Side-chain edits in a minibinder against a DUF177 protein

The target is a DUF177 domain-containing protein from Chromatiales, possibly a single domain of it: MLTFPRTAQADPAEIESVFKEELAAMAPDELPLQRGMAHGSVADGERLSAMVIRADIDADHVRIRAGLFFSSVVAGCACHNDPTPMAEEAEYCEASFEIERPGGSTVVRLLD

The starting binder has 84 residues: SLSRYYIIARMAKIIREFAEIVKLFPMRAEQIFNILRKRFRAGGLEDVEIDDEELEELAEEMAEKRGELSDERIEEYAERLAKR

This is the structural model for those sequences.
Amino acid sequence: MLTFPRTAQADPAEIESVFKEELAAMAPDELPLQRGMAHGSVADGERLSAMVIRADIDADHVRIRAGLFFSSVVAGCACHNDPTPMAEEAEYCEASFEIERPGGSTVVRLLD
Amino acid sequence: SLSRYYIIARMAKIIREFAEIVKLFPMRAEQIFNILRKRFRAGGLEDVEIDDEELEELAEEMAEKRGELSDERIEEYAERLAKR
């Protein structure tokens, strides 16, 4: 279901920028952000950013290790005396994207 | 190593990219330090010895200024980091 067709066909020199553009255009719920969250209780991928750590390219795959930056909210009791129950937290996780060439079918795995 | 010039340029690019992220996601200096150290060690620069003291200073300034570092300042840090 998750696909990166532009990245799968990009030249090696452009792969990082094309991947980041394609990821930014993607619906965040396609990504395992909830499982990668460390601080909050509900992941919010609306302002997702990525940093490509490493890209390995061969004839059949583009394999990308990326750092994913997103926000989460800390859901809590909305008590009368606590006017800010929905605090935002900065979140970071790393994931590998194994992208099949040339169609861009992709498997995402969280990394430690 | 291929060349010191290449190493400095690559580090500066990484720092610049991450500074843009910090503008969007406020982070403490400790978090910035840990992420950048990992990025440098995994991104084809694993053979380059990184000066941890300089990286700590970069992380502190980046956190304090919320990623608002000039191109000149970024290049200065990249040069210092690659000196070991």

The site centres on the target's strands, where Met51, Ile53, Phe69 and Tyr92 form a hydrophobic patch bordered by charged residues. The binder covers it with two helices and a loop. All structures and binding changes here are computed predictions, with nothing measured in the lab. Each candidate edits the binder and is compared with the working design, the best so far; an edit is kept only where stated.

1. The first candidate changes phenylalanine 18 to valine in helix 1, where the ring rests on target Met51 and Phe69. Predicted binding after this edit deteriorates. No reliable pose emerges; valine is probably too short to fill the ring's space.

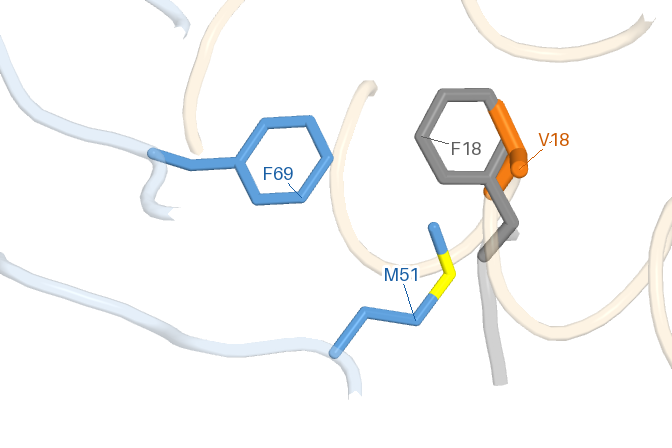
Phenylalanine 18 to valine, with the old side chain gray, the new one orange, and target Met51 and Phe69 blue. Dashes in these pictures mark polar contacts in a single prediction; some don't hold up in repeat predictions, and the text doesn't count them.

2. Glutamate 17 to proline replaces a helix 1 residue that touches target Met51 and forms a salt bridge with target Lys20. Modelled binding, given this edit, drops. The binder's placement becomes uncertain. Proline lacks both the charge and a backbone amide hydrogen, so it may disturb the helix.

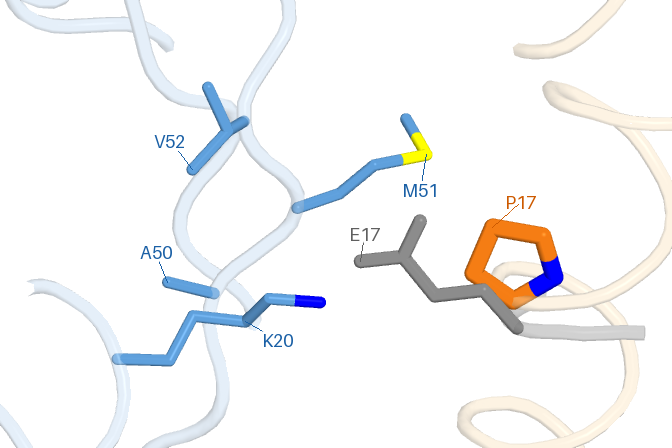
Glutamate 17 to proline, near target Lys20 and Met51.

3. Isoleucine 35 to asparagine alters a helix 2 contact with target Phe69 and Tyr92. Judged against the working design, the edit confers diminished predicted binding. The complex is not modelled with confidence; a polar amide plausibly suits these aromatic neighbours less than a hydrocarbon does.

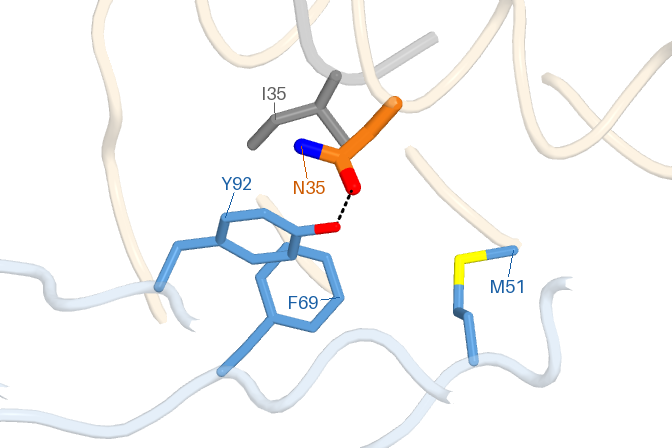
Isoleucine 35 to asparagine, near target Phe69 and Tyr92.

4. Phenylalanine 25 to tyrosine edits the binder's loop, which lies against target Arg47, Phe69 and Phe70. Computed binding remains comparable. Tyrosine keeps both phenylalanine contacts and hydrogen-bonds to the Arg47 backbone, suggesting that the ring matters more than the added hydroxyl.

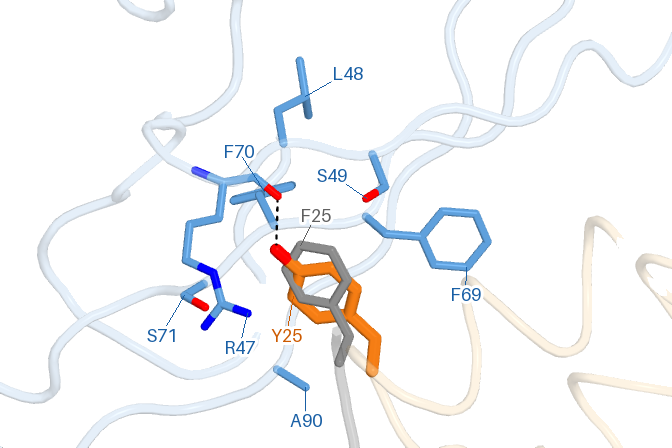
Phenylalanine 25 to tyrosine, with target Arg47, Phe69 and Phe70.

5. Phenylalanine 18 to arginine returns to the ring on target Met51 and Phe69. Predicted binding drops sharply. There is no dependable pose to inspect, but burying a charge against hydrophobic side chains is likely to be costly.

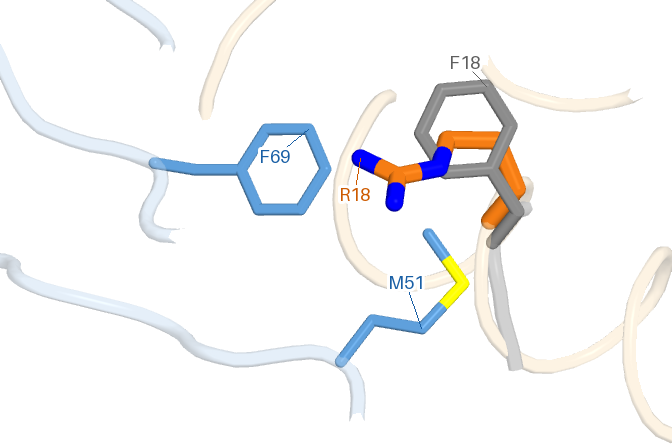
Phenylalanine 18 to arginine, laid onto the earlier design's pose beside target Met51 and Phe69.

6. Glutamate 17 to phenylalanine puts a ring where the acid meets target Lys20 and Met51. The edit confers greatly diminished binding in the prediction. The pose is again uncertain. Together with proline, this hints that the position prefers a flexible, polar side chain.

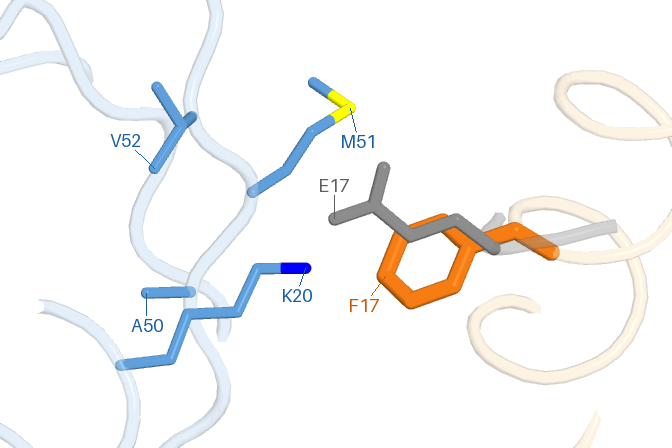
Glutamate 17 to phenylalanine, beside target Lys20 and Met51.

7. Phenylalanine 18 to tryptophan enlarges the ring that touches target Met51 and Phe69. Modelled binding deteriorates. The binder cannot be placed reliably. Hydrophobic character alone seems insufficient here, perhaps because the indole is too bulky.

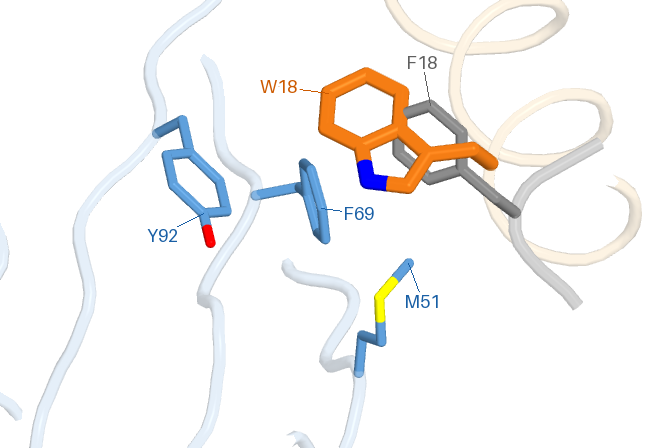
Phenylalanine 18 to tryptophan, with target Met51, Phe69 and Tyr92.

8. Phenylalanine 25 to glutamate puts an acid at the loop's contact with target Arg47, Phe69 and Phe70. Expected binding drops steeply. No trustworthy pose results; any attraction to Arg47 apparently cannot repay losing the ring and bringing a charge to the target's phenylalanines.

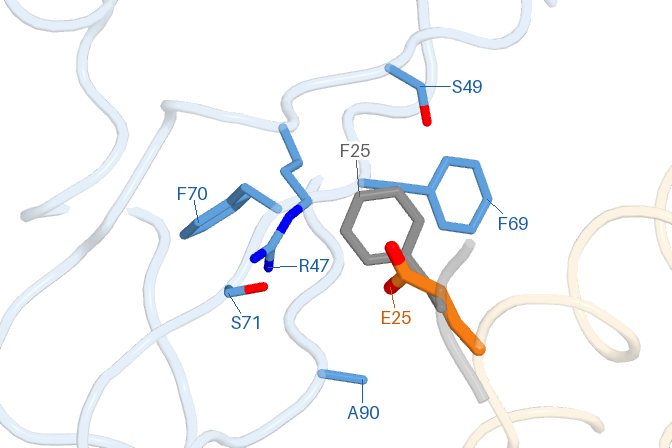
Phenylalanine 25 to glutamate, near target Arg47, Phe69 and Phe70.

9. Leucine 24 to lysine changes a helix 1 residue that only grazes target Arg47 and Ser49. Judged against the working design, it confers improved predicted binding and is kept. Lysine hydrogen-bonds to Ser49 and the Arg47 backbone, so a long donor probably suits this polar edge better than leucine.

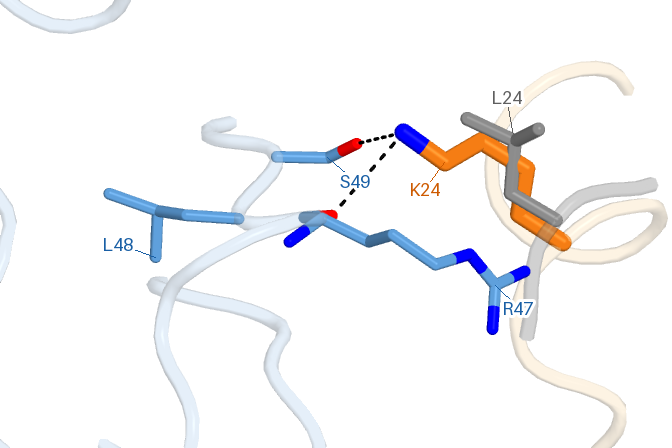
Leucine 24 to lysine, beside target Arg47, Leu48 and Ser49.

10. Isoleucine 21 to leucine moves the branch point of a helix 1 side chain that currently touches target Phe69. Computed binding improves, and the edit is carried forward. Leucine reaches target Met51 as well as Phe69, perhaps because branching farther from the backbone fits better. Elsewhere, binder Met27 gains target Tyr92, while binder Ile35 and Arg39 lose contact with Phe69 and Met51, respectively.

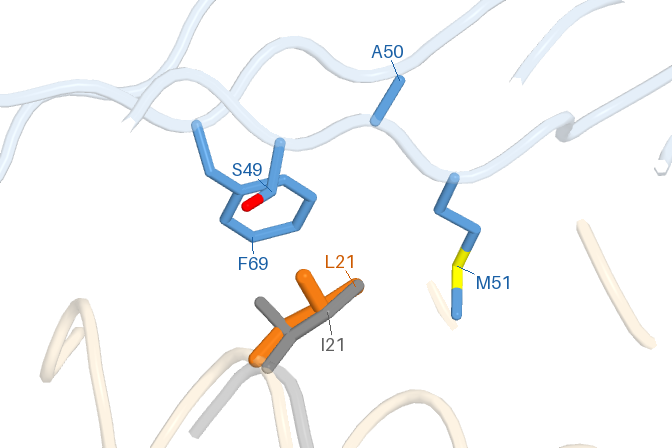
Isoleucine 21 to leucine, with target Met51 and Phe69.

11. Arginine 39 to isoleucine edits helix 2, where the arginine now pairs with target Glu16, hydrogen-bonds to the target's Val52 backbone and leans on its Ile53. Predicted binding rises, and this becomes the working design. Isoleucine sits against target Met51 and Ile53, likely a better match for that nonpolar surface. Binder Lys13 takes over the Glu16 salt bridge, and binder Arg10 hydrogen-bonds to the Ile53 backbone. In exchange, binder Glu17 approaches the like-charged Glu16, and binder Met27 leaves target Tyr92. Binder Lys38 loses its salt bridge to target Glu94 but also moves clear of the target's positive Arg65.

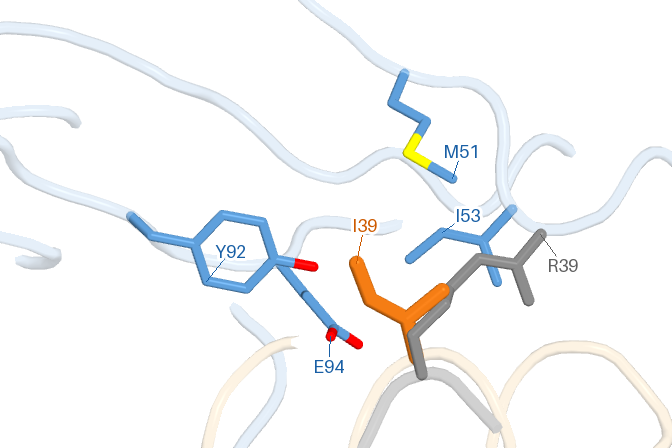
Arginine 39 to isoleucine, with the old binder laid onto the new pose near target Met51, Ile53 and Tyr92.

12. Leucine 21 to glutamine brings an amide to the contact with target Met51 and Phe69. The edit confers improved modelled binding, so glutamine replaces leucine in the working design. It keeps both contacts and adds a hydrogen bond to target Ser49, although binder Lys24 lets go of target Arg47. The position seems to straddle a boundary, with glutamine's methylenes serving the hydrophobic patch and its tip the polar edge.

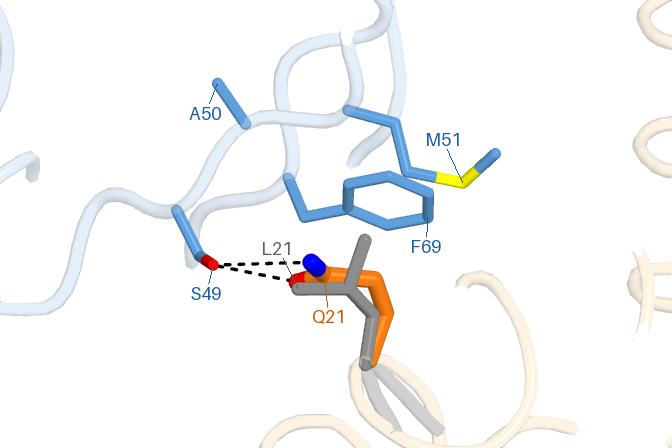
Leucine 21 to glutamine, beside target Ser49, Met51 and Phe69.

13. Lysine 13 to arginine swaps the helix 1 partner in the salt bridge with target Glu16. Predicted binding remains comparable. Arginine makes no lasting contact with the target, which suggests that the bridge contributes little.

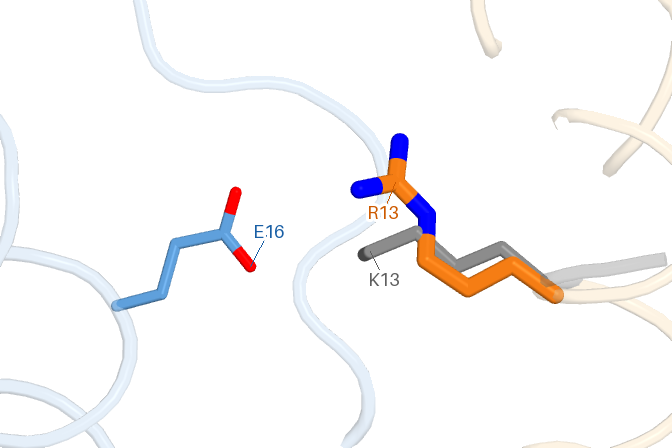
Lysine 13 to arginine, with target Glu16.

14. Phenylalanine 18 to methionine substitutes a flexible chain for the ring on target Met51 and Phe69. Computed binding stays level. Methionine retains only Phe69. Binder Ile35 regains that residue too, and binder Glu17 pairs again with target Lys20, while binder Lys38 leaves target Glu94. A nonpolar side chain of roughly phenylalanine's length appears sufficient, even without a ring.

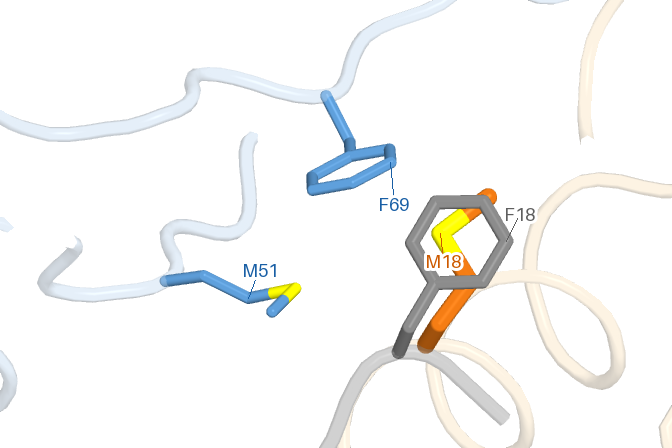
Phenylalanine 18 to methionine, near target Met51 and Phe69.

15. Lysine 38 to arginine changes a helix 2 residue that lies against target Glu94 and hydrogen-bonds to the backbone of target Asp112. The edit confers no appreciable change in predicted binding. Arginine adds a salt bridge with Glu94 and a hydrogen bond to the target's Leu111 backbone, but it also nears target Arg65, and repulsion may cancel the gains.

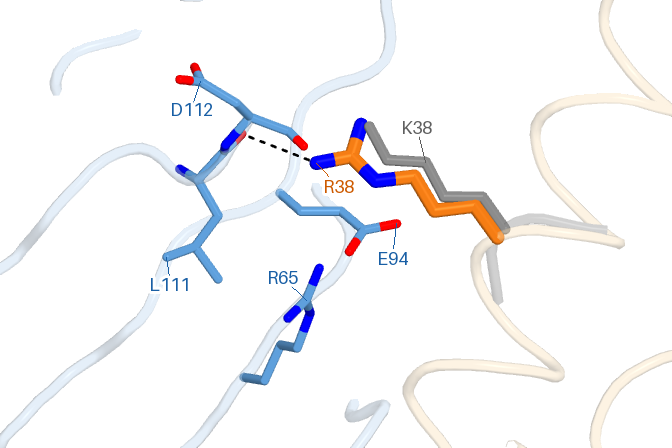
Lysine 38 to arginine, with target Arg65, Glu94, Leu111 and Asp112.

16. Alanine 42 to leucine enlarges a helix 2 residue touching target Arg65. Modelled binding remains comparable. Leucine meets target Ile53 and Glu94, its backbone hydrogen-bonds to Arg65, and binder Lys38 pairs with Glu94. Binder Glu17 and Gln21 both lose target Met51, however, so one helix may gain at the other's expense.

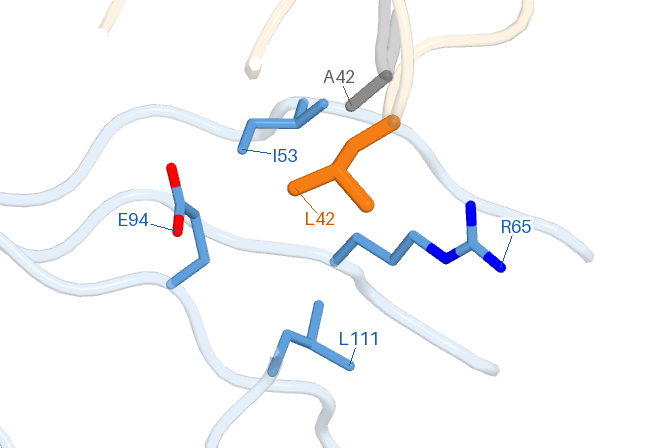
Alanine 42 to leucine, beside target Ile53, Arg65 and Glu94.

17. Lysine 13 to methionine removes the charge paired with target Glu16. Expected binding stays level. Methionine finds no stable partner on the target; binder Arg28 gains a salt bridge to target Glu89, and binder Gln21 slips off target Met51. Again, the Glu16 bridge looks dispensable.

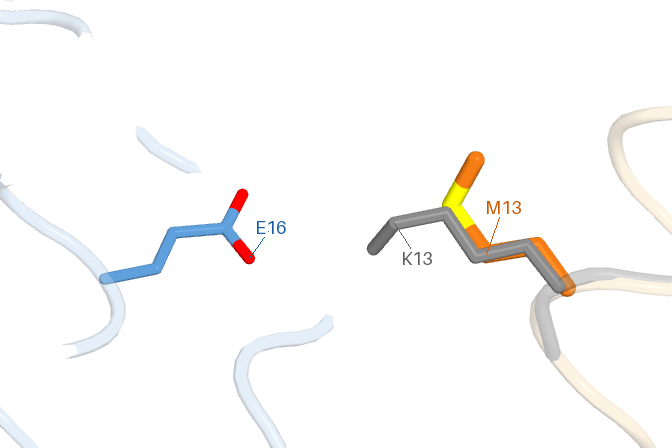
Lysine 13 to methionine, with target Glu16.

The best design is candidate 12, which is predicted to bind far better than the start and has a confidently modelled interface. Its net edits are isoleucine 21 to glutamine, leucine 24 to lysine and arginine 39 to isoleucine: SLSRYYIIARMAKIIREFAEQVKKFPMRAEQIFNILRKIFRAGGLEDVEIDDEELEELAEEMAEKRGELSDERIEEYAERLAKR

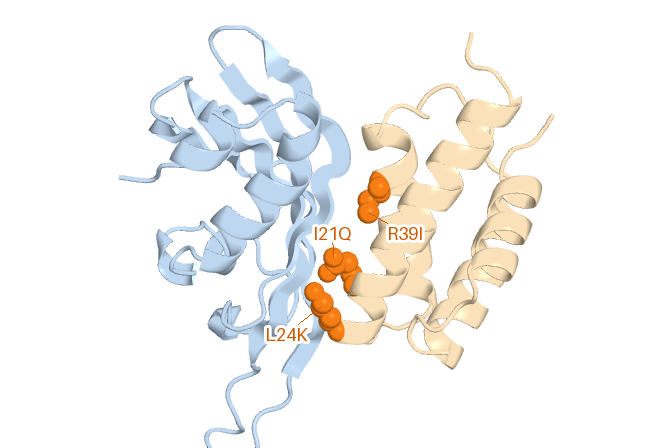
The final complex, with the target pale blue, the binder pale orange and the side chains that differ from the start as orange spheres.

The predictions favor a binder that covers target Met51, Ile53, Phe69 and Tyr92 with well-fitted nonpolar side chains: phenylalanine or methionine at binder position 18, an aromatic ring at 25, and isoleucine at 35 and 39. Toward target Ser49, they favor long side chains with hydrogen-bonding tips, namely glutamine at 21 and lysine at 24. Binder positions 13, 38 and 42 tolerate the edits tried, but extra contacts there bring no clear predicted gain.

The predictions count most heavily against charge on the hydrophobic patch, as with arginine at 18 or glutamate at 25, and against phenylalanine in place of the binder's Glu17. They also disfavor proline at 17, asparagine at 35, and a side chain at 18 as small as valine or as large as tryptophan.